# Review of a minibinder against SUMO

The target was small ubiquitin-related modifier (SUMO), a protein that cells attach to other proteins to regulate them. The site was an exposed β-strand and the helix beside it.

Target sequence: MGDEKKSNETEHINLKVLGQDNAVVQFKIKKHTPLRKLMGAYCERAGLSMQVVRFRFDGTPINETDTPTSLGMEEGDTIEVYQQQTGGYC

Starting 70-residue minibinder: PAYLREDEVDAIMYDVYRRGGLYHARAVLIGKNDRRVPLYAGSSSDESKIDELFRLAKEVARESFRRHRQ

Modelled complex:
């Protein structure tokens, strides 16, 4: 068994969030943490509203209560962000 | 550790962006109740320095997660 000084890292995985302009933001997140935390932080960083964007993993919509474990995510997986059409706001 | 306790940390965001001809790197800790704690921020005109900046940010984050070592 290796040194477990980094046991917290084995509870976490690194995920990538791929935006519409191919920009990538990385998150290290606990496997049982609701992905709402990731999505909220991404939206704040990107200046987007959670109401107008959607997050998908492998084509599956991500709900705010989903976790890396519940979706079966692995180290280095990518979450895709796209803007949901909501109609004319101009 | 002078930041949040490890059990109060839900995630860390590692962000790289370009603004005004500079590459910026930062690490932001995401804690309970959606608290945001800046752990590290750095910038350089040289893209090759970004890896070093991220390495520092990751060291700070690793210190935040070490509570389980006893």

All structures and outcomes here were computed from models of the interface, and none was measured.

The binder's first strand paired with target Gln26, Lys28 and Lys30, and its side chains reached toward target Phe27, Ile29 and helix residues Lys37, Ala41 and Arg45. Each variant was compared with the reference, the best design so far, initially the starting sequence. Replacements always refer to the binder.

## The paired strand and supporting scaffold

The first variant combined p.Ala11Asp and p.Phe65Trp. Ala11 had rested against target Ile29, while Phe65, in the binder's helix, had no steady target contact. According to the prediction, the pair made the binder far worse at holding the target, and it could not be placed reliably. Burying a charge beside isoleucine was a plausible cause, although the tryptophan could have contributed.

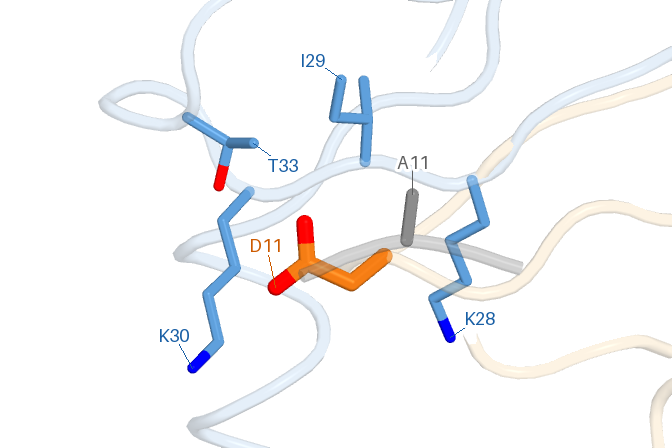
p.Ala11Asp laid onto the earlier pose near target Ile29 and Lys30, with the old side chain gray, the new one orange and target residues blue. Dashes in these pictures mark polar contacts in a single prediction; the description keeps to bonds found in a majority of the models.

Ser43, in the third strand, had no lasting contact with the target. Given p.Ser43Arg, the model expected essentially unaltered binding. The arginine did not engage the target either.

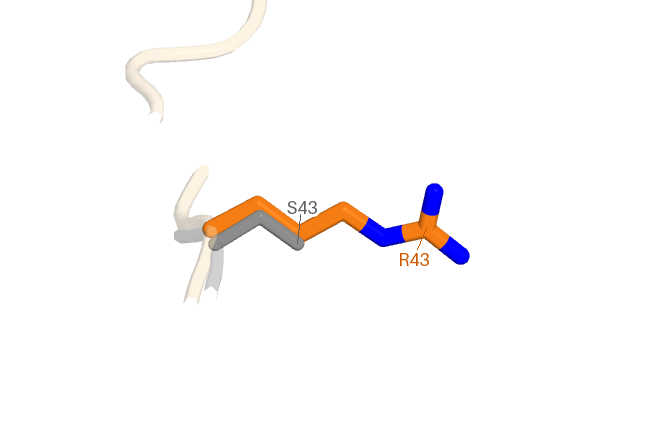
p.Ser43Arg, with no target residue close enough to draw.

Next came p.Tyr14Met with p.Arg36Tyr. Tyr14 had lain against target Gln26 and paired with its backbone; binder Arg36 had touched target Ala41 and formed a salt bridge with Glu44. The predicted complex formed about as readily. Met14 kept the pairing and also reached target Lys28, while Tyr36 lay against Ala41 and Glu44. Added packing may have offset the lost salt bridge.

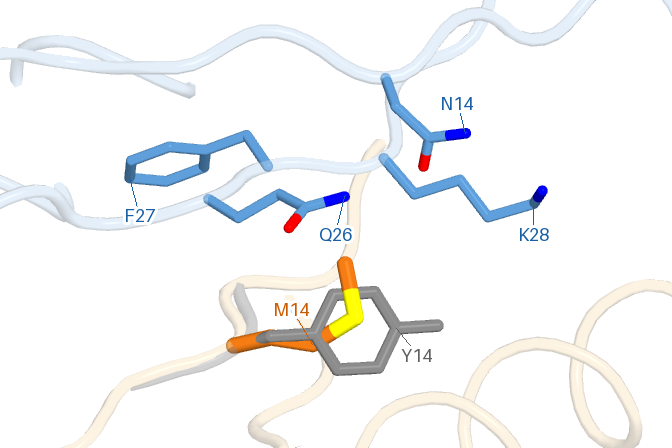
p.Tyr14Met beside target Gln26, Phe27 and Lys28.

The replacement p.Ser64Asp altered a helix residue that did not engage the target. This variant was predicted to be about as good a binder as the reference. The new charge likewise found no target partner.

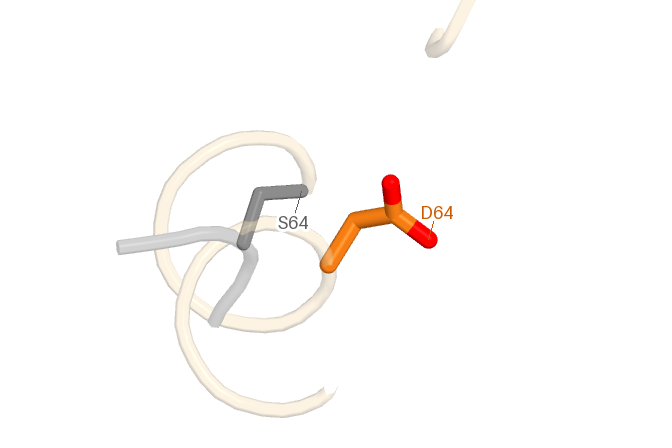
p.Ser64Asp, with the old binder laid onto the new pose and no target residue in range.

Another variant paired p.Asp10Glu with p.Arg66Tyr. Asp10 had bonded to the backbone of target Lys30, touched Thr33 and formed a salt bridge with Lys37; Arg66 had no steady partner on the target. Predicted hold on the target was no better or worse. Glu10 preserved the pairing and salt bridge and added a backbone hydrogen bond to Thr33, suggesting that either acid fitted. Tyr66 stayed uninvolved.

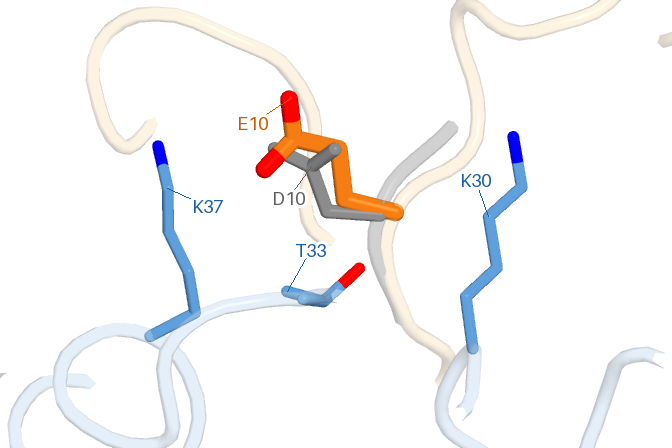
p.Asp10Glu among target Lys30, Thr33 and Lys37.

The replacements p.Asp10Pro, p.Ala11Glu and p.Ile12Phe covered consecutive residues that had contacted target Lys30, Ile29 and Lys28, respectively. The model expected greatly diminished binding, and the pose shifted. Phe12 kept the backbone pairing and Glu11 formed a salt bridge with target Lys37, but Pro10 lost both the Lys30 pairing and its own salt bridge. Proline lacks an amide hydrogen and probably disrupted the strand, though the glutamate beside Ile29 was also suspect.

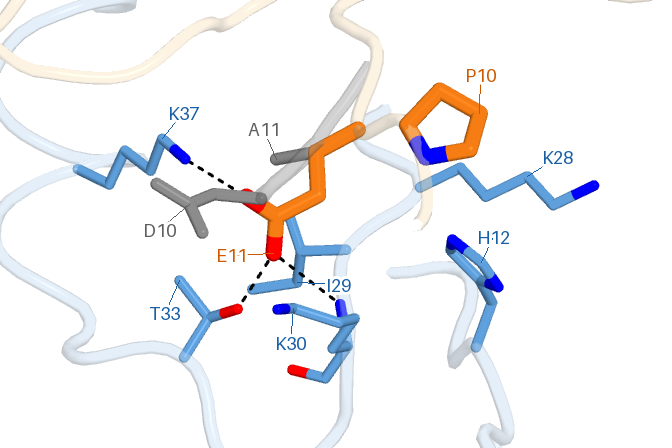
p.Ala11Glu and p.Asp10Pro near target His12, Ile29, Lys30 and Lys37.

## Ends of the strand and nearby loops

The next variant carried p.Glu6Pro, p.Asp15Ile and p.Lys32Ala. Glu6 had made a backbone hydrogen bond to target Lys30, Asp15 a salt bridge with Arg45, and Lys32 no steady contact. In the model, the complex formed about as readily. Pro6 only grazed Lys30 and Ala32 stayed clear. Ile15 met target Ala23, Val25 and Arg45, and binder Val16 paired with target Val24, gains that perhaps balanced the losses.

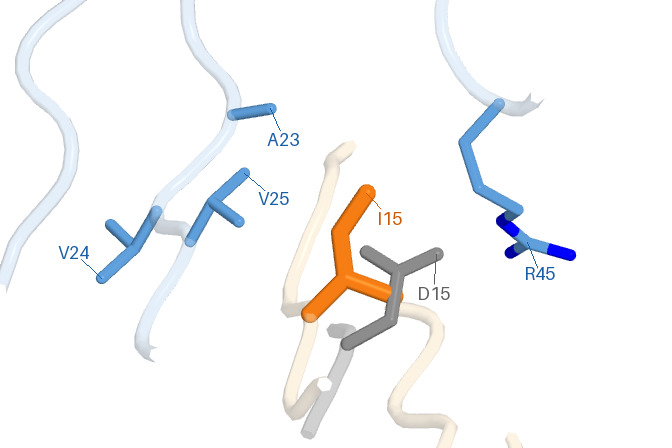
p.Asp15Ile near target Ala23, Val25 and Arg45.

The replacement p.Phe65Leu returned to a helix position without steady target contact. The variant was predicted to bind about as well as the reference. Leucine also stayed off the interface, and the aromatic ring appeared dispensable.

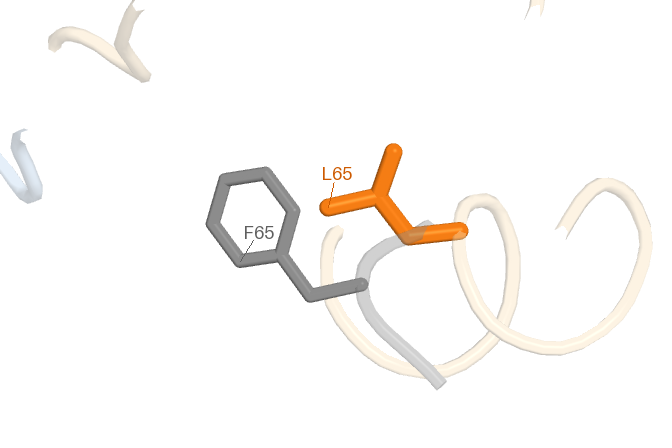
p.Phe65Leu, with the old binder laid onto the new pose and no target residue nearby.

Then p.Asn33Leu was combined with p.Arg67Tyr. Asn33, in a loop, had brushed target Lys37, and Arg67 had no regular contact. According to the prediction, the binder held the target no better or worse. Leu33 remained marginal, and Tyr67 gained no partner.

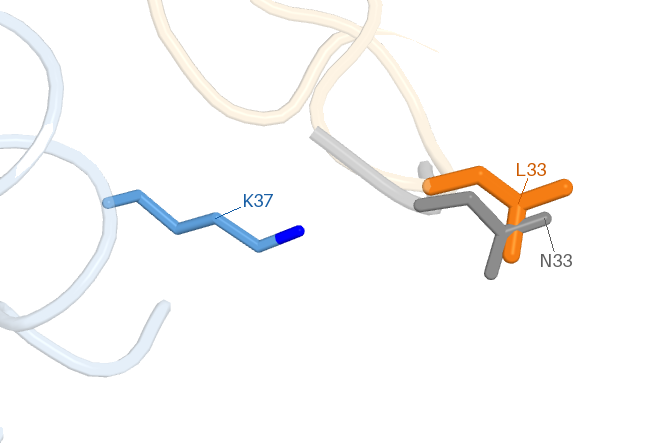
p.Asn33Leu near target Lys37.

## The groove and outer face of the strand

One variant brought together p.Ala11Val, p.Ser43Arg and p.Ala61Val. Of the old residues, only Ala11 had steadily touched the target, at Ile29. The model expected improved binding, and this became the reference. Val11 contacted target Phe27, Ile29 and Lys37, while Arg43 and Val61 stayed off the interface. Valine suits β-strands and probably filled the groove between the target's strand and helix more fully. The arginine had been neutral alone, but Val61 was never tested separately.

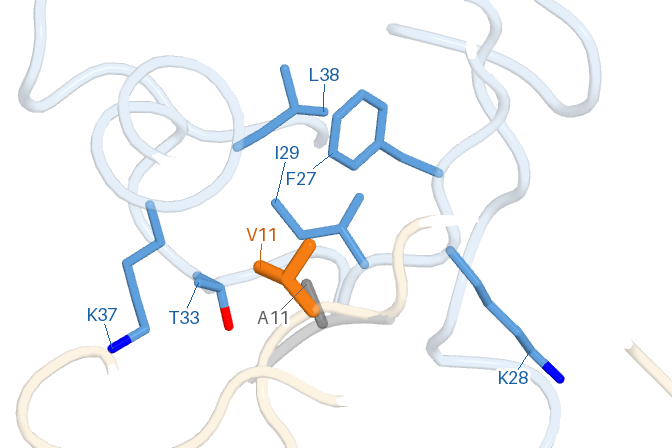
p.Ala11Val among target Phe27, Ile29 and Lys37.

The following variant carried p.Met13Asn, p.Asn33Lys and p.Asp34Ser. Met13 had nestled among target Val25, Phe27, Ala41 and Arg45, Asn33 had skimmed Lys37, and Asp34 had formed salt bridges with target Arg36 and Lys37. The modelled complex formed less readily. Asn13 bonded to the backbone of target Gln26 but kept only Phe27 of its packing partners. Lys33 and Ser34 made no steady contact, and binder Asp10 lost its Lys30 pairing. Both a poorly filled pocket and the lost acid could have mattered.

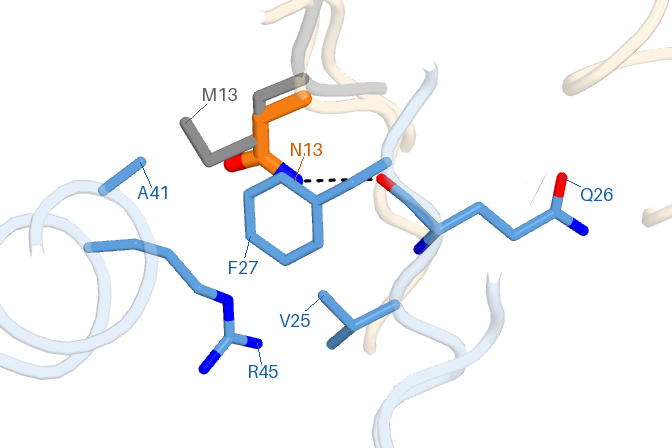
p.Met13Asn near target Val25, Phe27, Ala41 and Arg45.

The pair p.Tyr14Ala and p.Asp34Gln changed the backbone partner of target Gln26 and the acid facing target Arg36 and Lys37. This variant was predicted to be a far worse binder than the reference. Ala14 kept the pairing, but Gln34 lost the salt bridges. Charge loss was one likely cause; alanine's weak preference for strands may have been another.

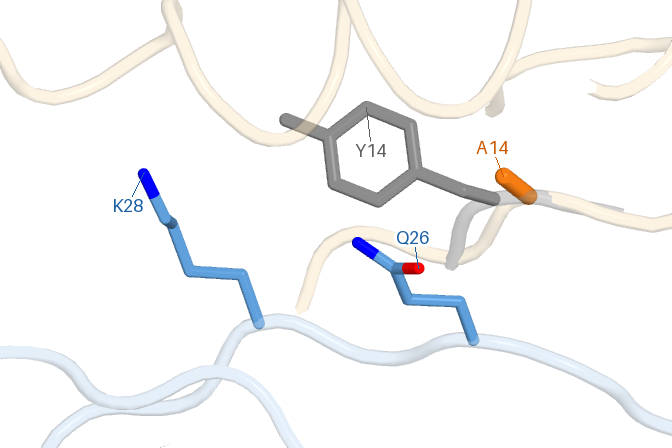
p.Tyr14Ala beside target Gln26 and Lys28.

Asp15 had touched target Val25 and formed a salt bridge with Arg45. According to the prediction, p.Asp15Glu made the binder better at holding the target, and it became the reference. Glu15 kept the same partners, while binder Val16 paired with target Val24, Tyr17 met Ala23, and Phe54 met Val24. The longer side chain may have let this end of the strand settle while still reaching Arg45.

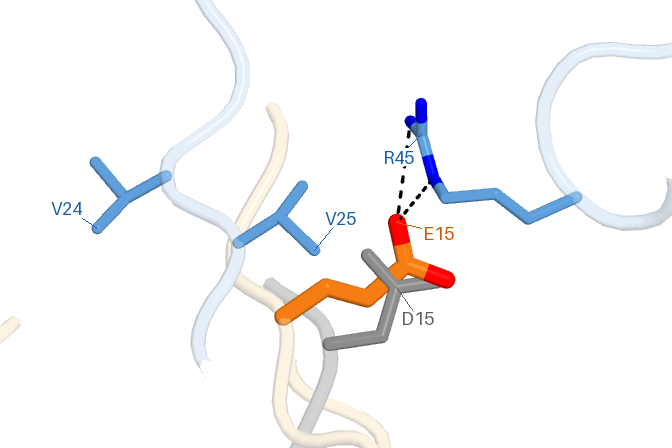
p.Asp15Glu near target Val24, Val25 and Arg45.

Val11 had contacted target Phe27, Ile29 and Lys37. Given p.Val11Ile, the model expected much the same binding. Isoleucine additionally reached target Thr33 and Leu38, but binder Ile30 lost contact with target Ala41. The groove apparently accepted the extra bulk without rewarding it.

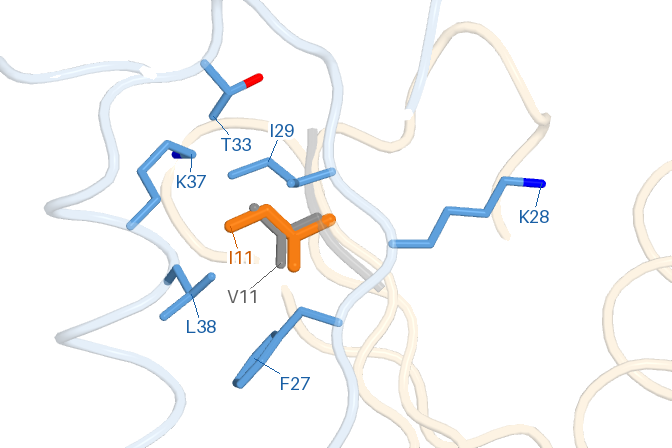
p.Val11Ile among target Phe27, Ile29, Thr33, Lys37 and Leu38.

Next, p.Glu15Phe accompanied p.Asn33Asp. Glu15 had contacted target Val25 and formed the Arg45 salt bridge, whereas Asn33 had only brushed Lys37. The predicted complex formed more readily, making this the reference. Phe15 lay against Val25 and Arg45, and binder Asp10 gained a salt bridge with target Lys30, although Val16 lost its pairing. The ring may have covered this patch better than glutamate or the earlier isoleucine. Asp33 remained marginal, but its charge near Lys37 could also have helped.

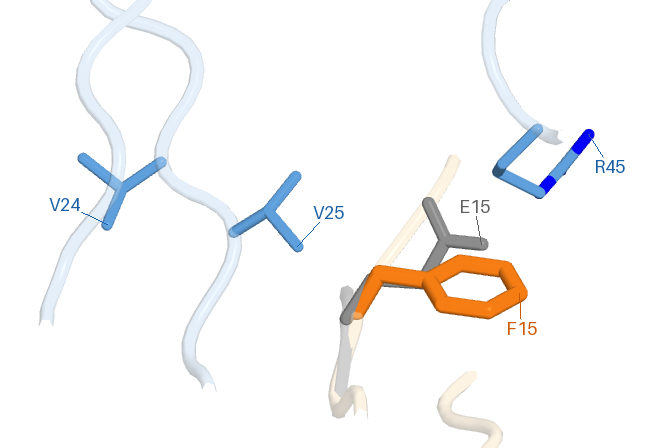
p.Glu15Phe near target Val24, Val25 and Arg45.

A further variant combined p.Asp10Asn, p.Met13Ile and p.Lys58Trp. Asp10 had formed salt bridges with target Lys30 and Lys37, Met13 had occupied the pocket by Phe27 and Ala41, and Lys58 had hydrogen-bonded to Gln26. The variant was predicted to be a far worse binder, with no dependable placement on the target. Branched isoleucine might have fitted the pocket badly, or tryptophan crowded Gln26, but no contacts were available to tell.

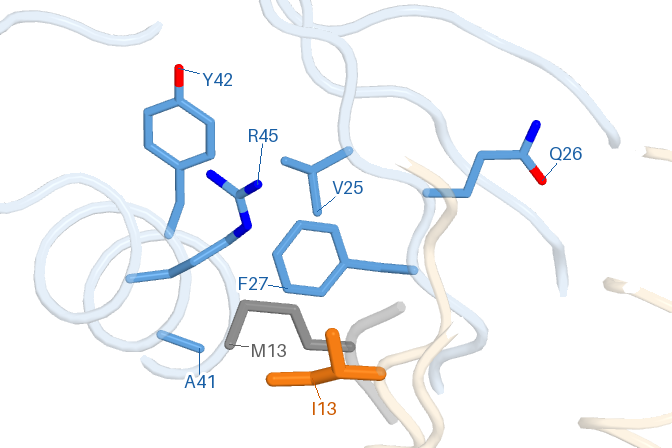
p.Met13Ile near target Val25, Phe27, Ala41, Tyr42 and Arg45.

## The edge by target Lys30 and Lys37

The replacement p.Asp10Asn was then tried with p.Val9Ala and p.Lys32Arg. Beside the salt-bridging Asp10, Val9 had grazed target His12 and Lys30; Lys32 had grazed Lys37. Predicted hold on the target was no better or worse. Asn10 kept the backbone pairing and hydrogen-bonded to Lys30, while Ala9 and Arg32 made backbone hydrogen bonds to His12 and Lys37, respectively. The charge therefore seemed dispensable here, pointing toward Ile13 or Trp58 as the preceding variant's problem.

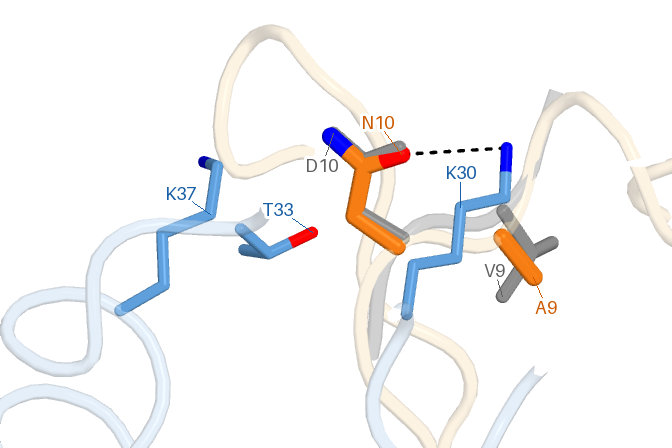
p.Asp10Asn and p.Val9Ala near target Lys30, Thr33 and Lys37.

The pair p.Ile12Val and p.Gly31Ala altered a residue that had paired with and leaned against target Lys28, and another whose backbone had bonded to Lys37. The model expected essentially unaltered binding. Both backbone interactions survived, though Val12 lost side-chain contact with Lys28 and binder Asp10 lost its Lys37 salt bridge. Neither loss appeared critical.

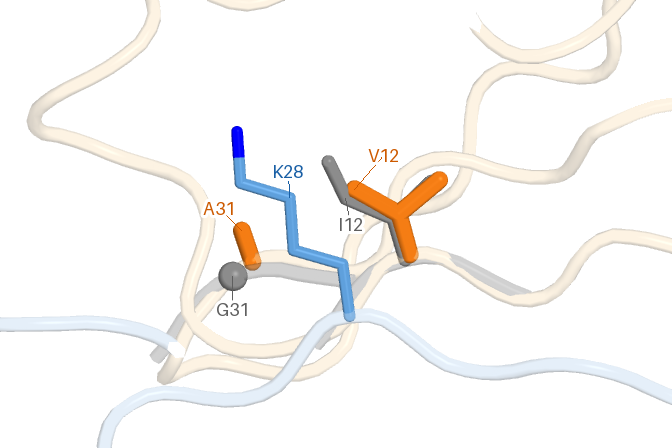
p.Ile12Val and p.Gly31Ala, with target Lys28.

## The whole interface

The best design was the variant that introduced Phe15 and Asp33. Relative to the start, it carried p.Ala11Val, p.Asp15Phe, p.Asn33Asp, p.Ser43Arg and p.Ala61Val. It was predicted to bind far better, with a confidently modelled interface.

Final sequence: PAYLREDEVDVIMYFVYRRGGLYHARAVLIGKDDRRVPLYAGRSSDESKIDELFRLAKEVVRESFRRHRQ

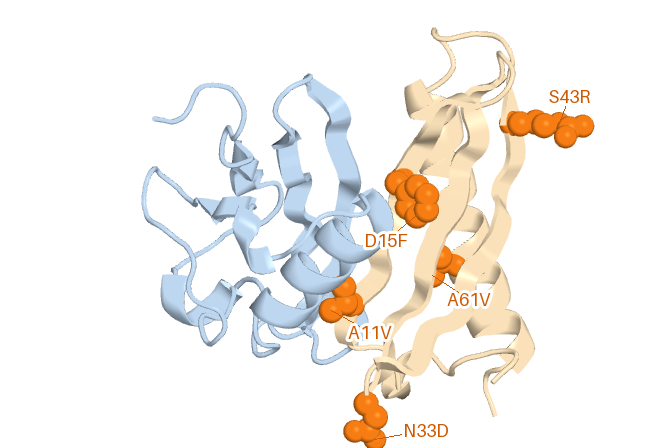
The final complex, with the target pale blue, the binder pale orange and side chains that differ from the start as orange spheres.

The predictions favored an unbroken strand in which binder positions 10, 12 and 14 paired with target Lys30, Lys28 and Gln26. Position 10 accepted aspartate, glutamate or asparagine, position 12 isoleucine or valine, and position 14 tyrosine or methionine. Toward the groove, they favored valine or isoleucine at 11, flexible, nonpolar methionine at 13, and phenylalanine at 15 against target Val25 and Arg45, where glutamate also outperformed aspartate.

Binder Asp34, facing the basic end of the target's helix, and Lys58, bonded to target Gln26, seemed worth keeping. Changes to avoid were proline at 10, acids at 11, asparagine or isoleucine at 13, alanine at 14, loss of the acid at 34 and tryptophan at 58, although each of these was tested only alongside other replacements.